Biochemist: The target is a lipoprotein, possibly just one domain of it, with this sequence: MAEPLSDEVTITLQALLTGAHPVSGALRAQMPYTRVTGRCGCGCVTVDLTVERNQVPPAPAHGNPAADAWYVVPEDAGVMVFTKDGYLSLLEIYSASSEPITNWPEPRFVER
The binder is an 87-residue miniprotein, and its starting sequence is: GPKKIFINILKRMKKSKSKKDKRRAKLLVNILKGLLQPNTEERKKGRFVLGVKHVLKKEPGITDSKKFAERLYEEITEEDVLEILNQ

The two are predicted to dock like this:
């Protein structure tokens, strides 16, 4: 079952994909055509993404993760966006603990 | 190499009386444990590099923590991880 991007996923992707870099711009342009197609079985907020590839071009060549950030509030967590064939495919959050992260951190708490 | 440097940093943090250093050591230990879990190579590398980069961002002697983490990922083996965690 494909679901639209939630507000929190949208805000998180926008924060990760900020700026004028061509890869970031191309991936942002994919967001209107992106759906959530899976969730982590662990209970965390990590989501699988699928882009309607016939509606938007792939991003230029780049490595994975295509973007990342580290958040320190409420706890240390890494957030990463991955692509497959130039299309958004995974927005992952993980913590350095065994407990699943059940909320996306607010973008203002990013550590650079 | 980066493996020896990393091991020395982790040992220092574990023995430190600093609450901050103990927290950072715990983060590095958990990041190492993540290498032992089944996952795709891209996700394992991504988690490892991002975590090590963050924890070592301001570490003296490391001028580029991302490059250090990438080189460390390529050098460190599962045997190395198990040996470090057994200490």
């Amino acid at each position: 079952m494909a679901e639209p991007l939630s507000d929190e996923v949208t805000i998180t992707l926008q924060a990760l994909l900020t700026g004028a870099h061509p890869v970031s711009g191309a991936l942002r342009a994919q967001m209107p055509y992106t759906r959530v197609t899976g969730r982590c079985g662990c209970g965390c907020v990590t989501v699988d993404l699928t882009v309607e590839r016939n509606q938007v071009p792939p991003a230029p060549a780049h490595g994975n993760p295509a973007a990342d950030a580290w958040y320190v509030v409420p706890e240390d967590a890494g957030v990463m966006v991955f692509t497959k064939d130039g299309y958004l495919s995974l927005l992952e959050i993980y913590s350095a603990s065994s407990e699943p992260i059940t909320n996306w951190p607010e973008p203002r708490f990013v550590e650079r | 190499g980066p493996k020896k440097i990393f091991i020395n940093i982790l040992k220092r943090m574990k023995k430190s009386k600093s609450k901050k250093d103990k927290r950072r050591a715990k983060l590095l230990v958990n990041i190492l444990k993540g290498l032992l879990q089944p996952n795709t190579e891209e996700r394992k590398k991504g988690r490892f590099v991002l975590g090590v980069k963050h924890v070592l961002k301001k570490e003296p002697g490391i001028t580029d923590s991302k490059k250090f983490a990438e080189r460390l990922y390529e050098e460190i083996t599962e045997e190395d991880v198990l040996e470090i965690l057994n200490q």
Structures and outcomes here are all computed: each verdict is a predicted change in binding, and nothing has been measured. "The reference" means the best design so far, at first the starting one. Does Lys57Asp, in a loop of the binder, compromise binding relative to it?

Structural biologist: Yes, it is predicted to compromise binding badly, so the reference stands. There, the Lys57 side chain hydrogen-bonds to the backbone of the target's Arg112. With aspartate the model finds no pose it trusts, so any new contacts are unknown. A likely reason is charge: the target's Glu111 lies close by, and a negative side chain would be repelled where a positive one is welcome.

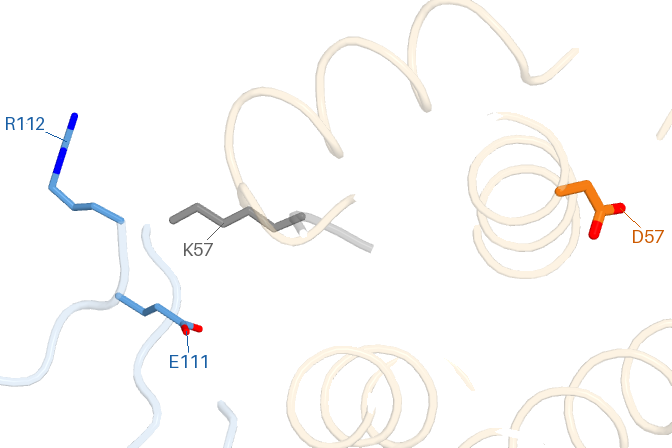
The binder substitution Lys57Asp, with the old side chain in gray, the new one in orange and the target's Glu111 and Arg112 in blue. Throughout, dashed lines are the polar contacts of just the one model drawn; some don't hold up in repeat predictions, and the text doesn't count them.

Biochemist: I wonder if you could help me understand the effect of Arg43Glu + Arg47Val + Leu50Ala, all on the binder's third helix, on how well it recognises the target.

Structural biologist: Recognition is predicted to suffer severely. In the reference, Arg43 forms a salt bridge with the target's Glu92 and lies against Phe82 and Leu90. Arg47 also pairs with Glu92, touches Met80 and Tyr94, and hydrogen-bonds to Tyr94 through its own backbone. Leu50 fills a patch made by Asp68, Trp70, Gly78 and Met80. The mutant has no reliable pose. Placing a glutamate opposite Glu92 probably hurts, but the three substitutions can't be separated.

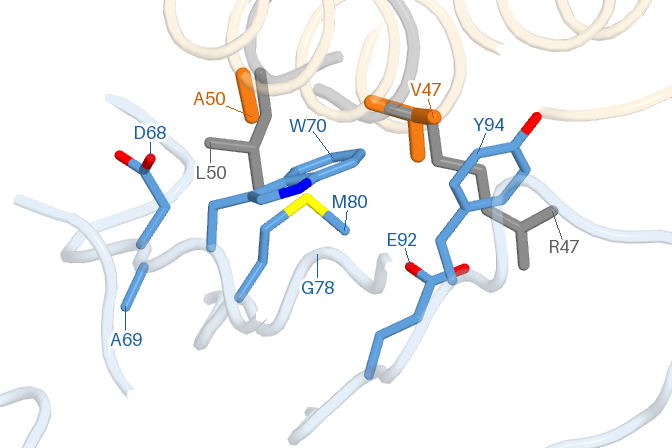
Leu50Ala and Arg47Val on the binder, shown with target residues Asp68, Ala69, Trp70, Gly78, Met80, Glu92 and Tyr94.

Biochemist: What's the binding verdict on Leu27Phe + Glu42Lys + Arg47Met? Position 27 is on helix 2, the others on helix 3.

Structural biologist: Unfavorable, with much weaker binding predicted. The reference's Leu27 rests on the target's Asp76 and Ala96, its Glu42 hydrogen-bonds to Asn64, and its Arg47 has the contacts just described. The model can't place this mutant with confidence. Methionine can't replace arginine's charge beside Glu92, which may contribute, though no single substitution can be blamed.

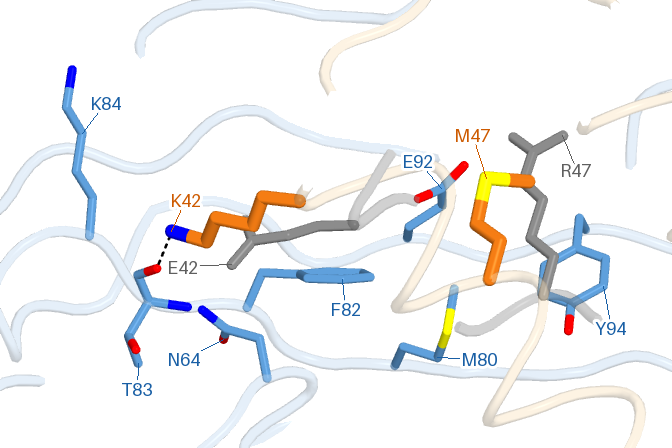
Arg47Met and Glu42Lys on the binder, with target residues Asn64, Met80, Phe82, Thr83, Lys84, Glu92 and Tyr94 drawn.

Biochemist: Report the expected binding outcome of Arg43Thr alone.

Structural biologist: Likely impaired relative to the reference, though less drastically than in the mutants so far. This time there is a pose to read. Arg43's salt bridge with the target's Glu92 is gone, and so is its contact with Leu90; threonine only grazes Phe82 and Glu92. The simplest inference is that threonine is too short, and lacks the charge, to do arginine's work.

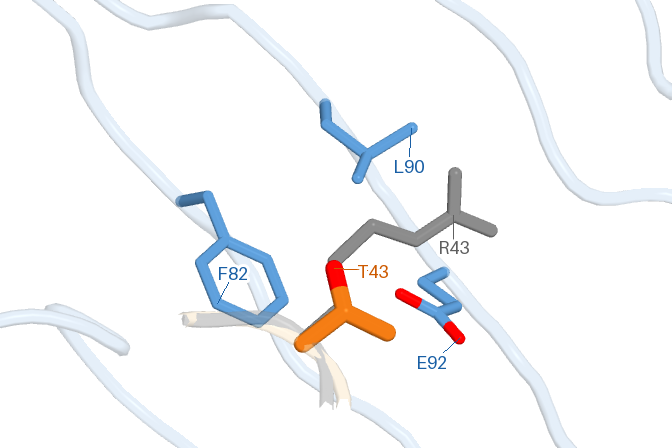
Arg43Thr on the binder, beside the target's Phe82, Leu90 and Glu92.

Biochemist: How would you characterise the impact of Leu27Ile + Glu42Tyr + Leu50Trp on the bound state?

Structural biologist: The bound state is predicted to be strongly destabilised. The substitutions touch three reference contacts: Leu27 on the target's Asp76 and Ala96, Glu42 with Asn64, and Leu50 in its patch around Trp70 and Met80. No dependable pose emerges. Tryptophan is much bulkier than leucine and may not fit that patch, but the result belongs to the trio, not to any one member.

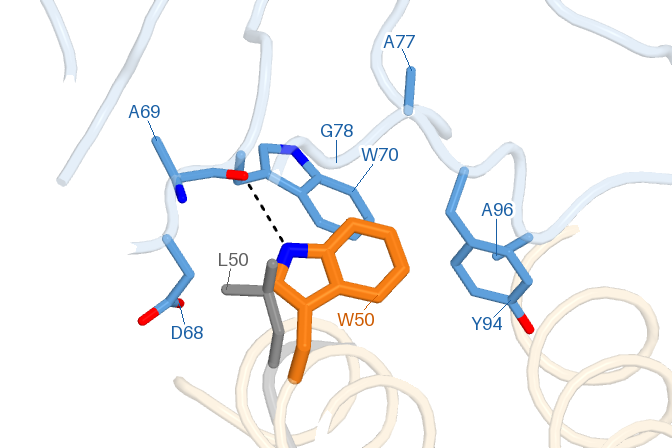
Leu50Trp on the binder, with target residues Asp68, Ala69, Trp70, Ala77, Gly78, Tyr94 and Ala96.

Biochemist: Should Arg43Lys be avoided? It at least keeps the positive charge.

Structural biologist: Yes, binding is predicted to drop, and the reference is retained. Lysine still lies against the target's Leu90 and Glu92, but the contact with Phe82 disappears and no salt bridge with Glu92 is seen. Charge alone therefore seems insufficient here; arginine's larger charged group probably serves Glu92 and the neighbouring hydrophobic residues better.

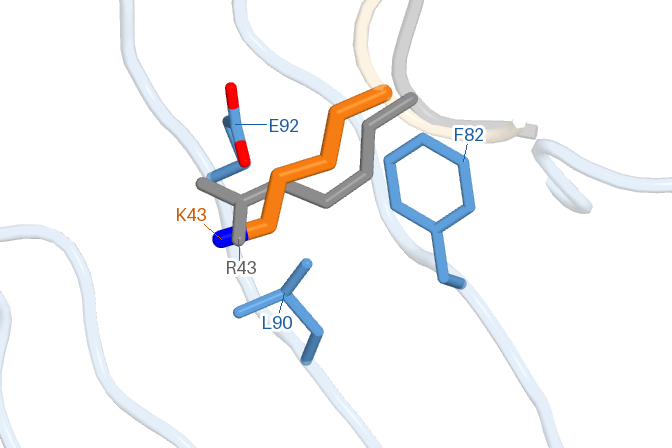
Arg43Lys on the binder, facing the target's Phe82, Leu90 and Glu92.

Biochemist: Does Asn30Lys + Glu42Trp + Gly46Ala compromise binding? That is one position on helix 2 and two on helix 3.

Structural biologist: Yes, by a wide margin in the prediction. In the reference, the Asn30 side chain hydrogen-bonds to the backbone of the target's Ala96, Glu42 does the same job with Asn64, and Gly46 sits lightly against Pro65 and Met80. The mutant's pose is too uncertain to interpret. Tryptophan in place of glutamate gives up a charged, polar partner for Asn64, a plausible but unproven contribution.

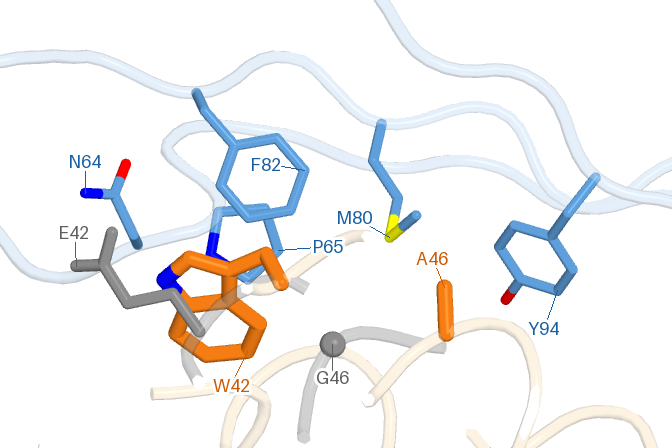
Glu42Trp and Gly46Ala on the binder, with the target's Asn64, Pro65, Met80, Phe82 and Tyr94.

Biochemist: I'd like to understand what Asn30Arg on its own does to recognition.

Structural biologist: Recognition looks essentially the same in the prediction, so the reference isn't replaced. Arginine keeps the side-chain hydrogen bond to the backbone of the target's Ala96 and adds contact with Ser97. Meanwhile the binder's Leu27 loses its contact with Ala96. That gain and loss may roughly cancel.

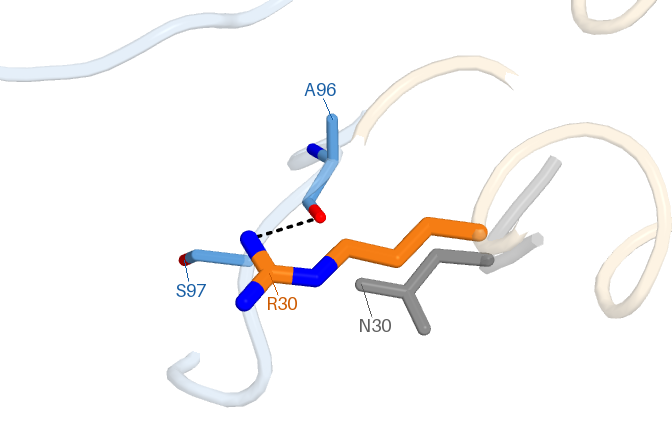
Asn30Arg on the binder, next to the target's Ala96 and Ser97.

Biochemist: And the binding verdict on Leu50Glu, by itself?

Structural biologist: Unfavorable: the prediction is for far weaker binding. Leu50 in the reference packs against the target's Asp68, Trp70, Gly78 and Met80, and with glutamate no trustworthy pose remains. Here a single substitution is responsible. A negative charge is likely to be poorly suited to a largely hydrophobic patch that also has an aspartate at its edge.

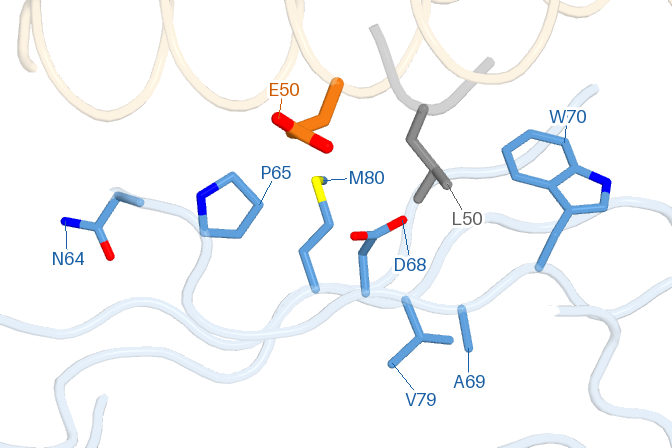
Leu50Glu on the binder, with target residues Asn64, Pro65, Asp68, Ala69, Trp70, Val79 and Met80.

Biochemist: What is the expected outcome of Glu42Arg + Gly46Ala + Lys53Asn, all on helix 3?

Structural biologist: Likely much impaired relative to the reference. Glu42 and Gly46 have the contacts already mentioned, while Lys53 forms a salt bridge with the target's Asp68. The model has no confident placement for the mutant. Asparagine is neutral and can't keep that salt bridge, which could be part of the loss; the shares of the three remain unknown.

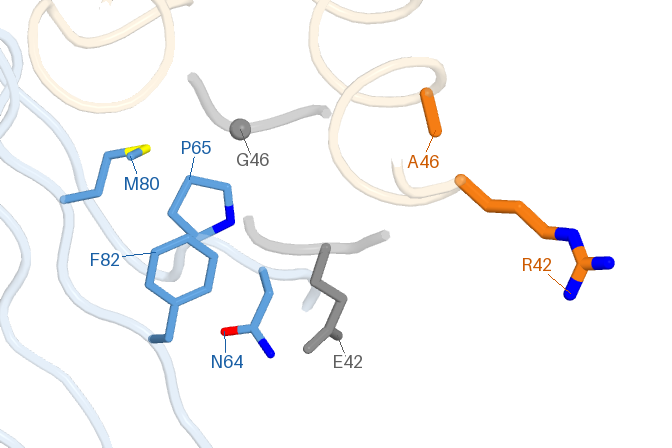
Glu42Arg and Gly46Ala laid onto the reference's pose, with the target's Asn64, Pro65, Met80 and Phe82.

Biochemist: How would you characterise the impact of Leu27Tyr on the bound state?

Structural biologist: The bound state is predicted to be destabilised, and the contacts don't explain why. Tyrosine still touches the target's Asp76 and Ala96, as leucine does, and it adds a hydrogen bond to Asp76 and contact with Ser97. On paper that looks richer. It is a useful warning that a longer list of contacts needn't mean better predicted binding.

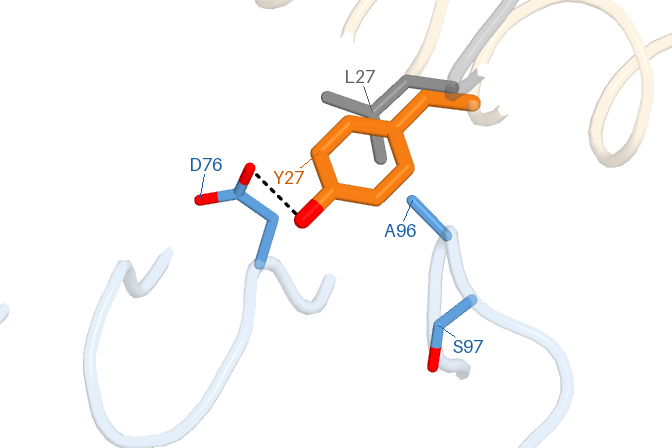
Leu27Tyr on the binder, near the target's Asp76, Ala96 and Ser97.

Biochemist: Should Glu42Gly + Leu50Val + Lys57Glu be avoided?

Structural biologist: Yes, predicted binding falls sharply. At stake are the hydrogen bond from Glu42 to the target's Asn64, Leu50's hydrophobic packing, and Lys57's hydrogen bond to the Arg112 backbone. No reliable pose is available. Glutamate at 57 reverses the charge, as aspartate did in the first mutant, so it may well contribute, but the trio doesn't isolate it.

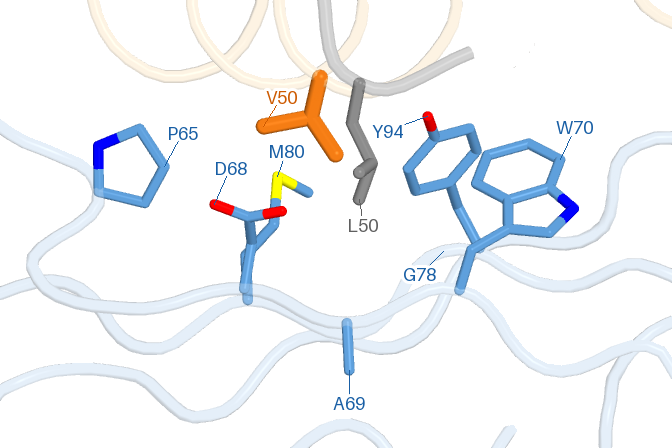
Leu50Val on the binder, with target residues Pro65, Asp68, Ala69, Trp70, Gly78, Met80 and Tyr94.

Biochemist: Does Glu42His + Gly46Ile + Lys53His compromise binding relative to the reference?

Structural biologist: Yes, and the predicted loss is large. The same three helix 3 positions were changed together before, and again the pose can't be trusted. Isoleucine is far bulkier than the glycine that sits lightly against the target's Pro65 and Met80, so crowding is possible. Still, Glu42's and Lys53's polar contacts are disturbed at the same time, and the cause stays open.

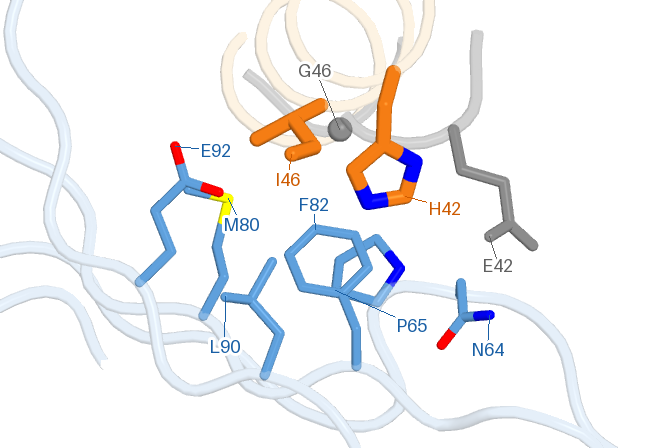
Glu42His and Gly46Ile on the binder, with the target's Asn64, Pro65, Met80, Phe82, Leu90 and Glu92.

Biochemist: Help me understand Leu27Phe, now without companions. How well does the binder recognise the target?

Structural biologist: Recognition is predicted to suffer, clearly but not drastically. Phenylalanine keeps contact with the target's Ala96 but trades Asp76 for Trp70. Elsewhere, the binder's Arg47 loses its packing on Met80. The larger ring may disturb the neighbouring fit, and with tyrosine also predicted worse, leucine remains the better choice at 27.

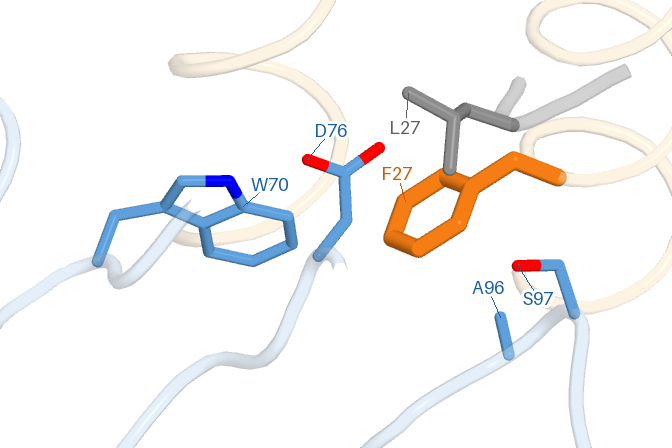
Leu27Phe on the binder, with the target's Trp70, Asp76, Ala96 and Ser97.

Biochemist: What's the verdict on Lys20Arg + Gln37Lys + Lys57Arg? Position 20 is on helix 2; 37 and 57 are in loops.

Structural biologist: Favorable: stronger binding is predicted, and this mutant becomes the reference, carrying all three substitutions forward. Positions 20 and 37 have no steady contact with the target before or after. At 57, lysine's hydrogen bond to the Arg112 backbone gives way to a salt bridge between arginine and the target's Glu111. That pairing of opposite charges is the visible candidate for the gain, but the three weren't tested apart.

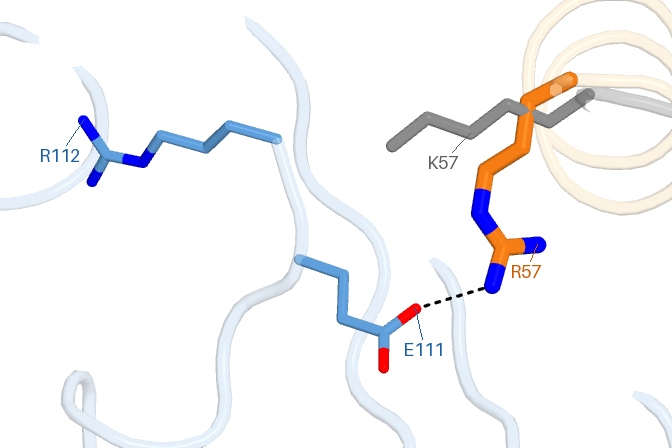
Lys57Arg on the binder, beside the target's Glu111 and Arg112.

Biochemist: Against that new reference, what is the expected outcome of Arg43Gln?

Structural biologist: Likely impaired. Glutamine stays against the target's Leu90 and hydrogen-bonds to Glu92, but it loses Phe82 and, being neutral, can't form the salt bridge. Alongside the threonine and lysine results, this suggests that position 43 needs both arginine's charge and its reach.

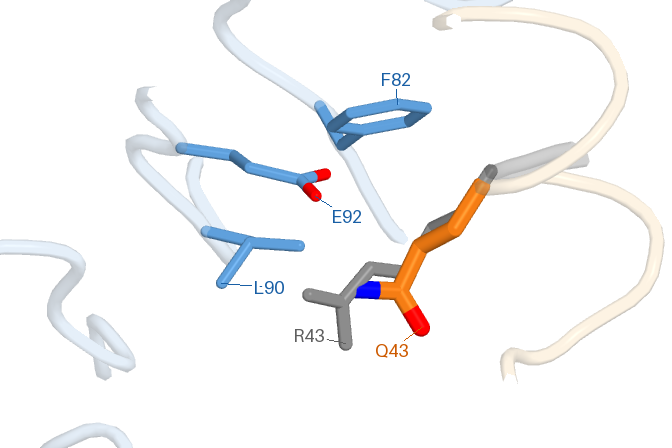
Arg43Gln on the binder, with the target's Phe82, Leu90 and Glu92.

Biochemist: How does Gly46Ala + His54Asn + Arg57Lys affect the bound state? The last of these restores the original lysine.

Structural biologist: The bound state is predicted to be heavily destabilised, so arginine stays at 57. In the reference, helix 3's His54 hydrogen-bonds to the target's Trp70 and packs on it and on Glu111, which Arg57 also engages. The mutant has no confident pose. Asparagine lacks histidine's aromatic ring for Trp70, a possible factor, though the blame can't be divided.

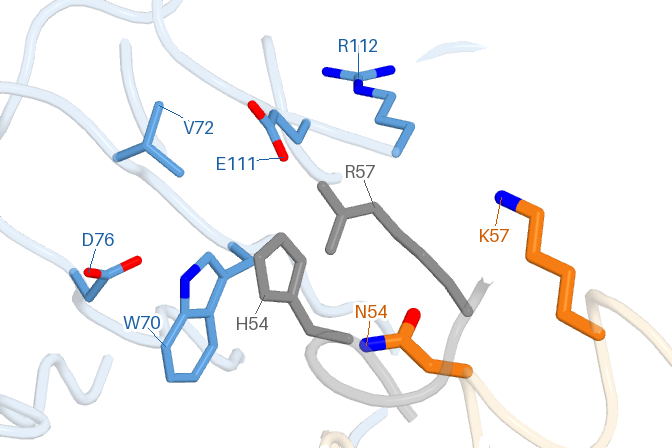
His54Asn and Arg57Lys laid onto the reference's pose, with the target's Trp70, Val72, Asp76, Glu111 and Arg112.

Biochemist: Should Arg47Gly be avoided? It removes an entire side chain from the middle of helix 3.

Structural biologist: No, it is predicted to boost binding, and it joins the reference. That is surprising at first, because Arg47's salt bridge with the target's Glu92 and its backbone hydrogen bond to Tyr94 both go, leaving glycine only lightly touching Met80 and Tyr94. In exchange, the binder's Ile31, on helix 2, now packs on Tyr94. Removing the bulky arginine may make room for that hydrophobic contact.

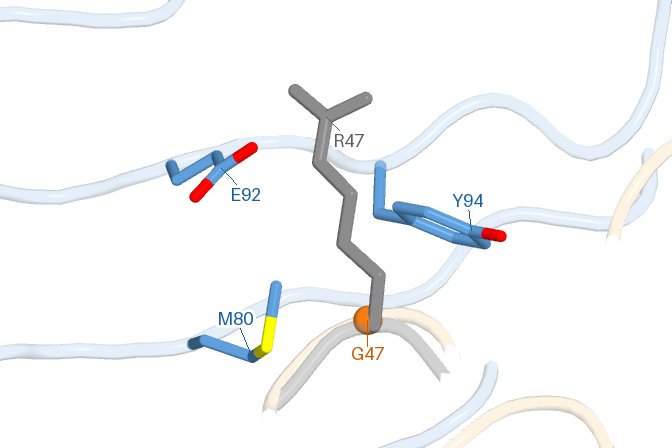
Arg47Gly on the binder, with the target's Met80, Glu92 and Tyr94.

Biochemist: Which design stands as the best, then?

Structural biologist: The one combining Lys20Arg + Gln37Lys + Arg47Gly + Lys57Arg. It is predicted to bind far better than the starting design, with a confident modelled interface, in which Arg57 both pairs with the target's Glu111 and hydrogen-bonds to the Arg112 backbone. Its sequence is: GPKKIFINILKRMKKSKSKRDKRRAKLLVNILKGLLKPNTEERKKGGFVLGVKHVLRKEPGITDSKKFAERLYEEITEEDVLEILNQ

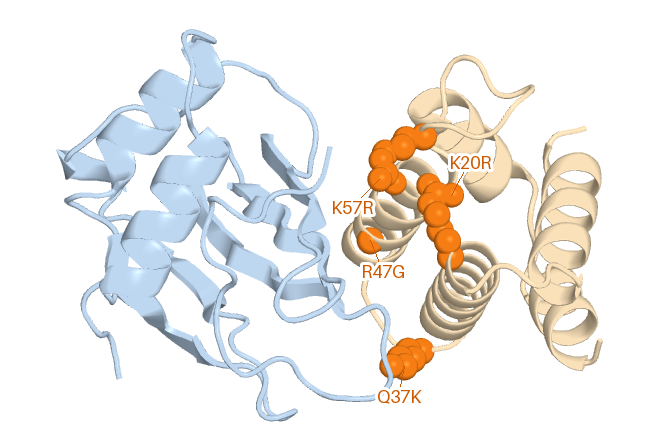
The whole final complex, with the target in pale blue, the binder in pale orange and the side chains that differ from the start as orange spheres.

Biochemist: So what does this target want from a binder?

Structural biologist: The predictions favor a hydrophobic centre ringed by well-placed charges. At the centre, Leu50 fills the patch around the target's Trp70, Gly78 and Met80. Glutamate there is heavily penalised on its own; alanine, valine and tryptophan appear only in failed combinations, so they are doubtful rather than excluded. Leu27 should stay leucine, since phenylalanine and tyrosine each do worse alone.

Among the charges, Arg43 is the clearest requirement: it serves Glu92, Phe82 and Leu90 together, and threonine, lysine and glutamine all fall short. Position 57 favors a positive side chain near Glu111, probably arginine, and aspartate should be avoided. Arg23, paired with Asp76 in the model, was never varied.

Position 47 favors glycine over arginine, letting Ile31 meet Tyr94. Position 30 needs a side chain that can hydrogen-bond to the Ala96 backbone, and asparagine and arginine serve about equally. Glu42, Gly46, Lys53 and His54 were changed only in groups that fared badly, so keeping them is the cautious choice, not a proven need. Above all, judge a substitution by what it does to its neighbours as well as by its own contacts: Arg47Gly loses contacts and is predicted to help, while Leu27Tyr gains them and is predicted to hurt.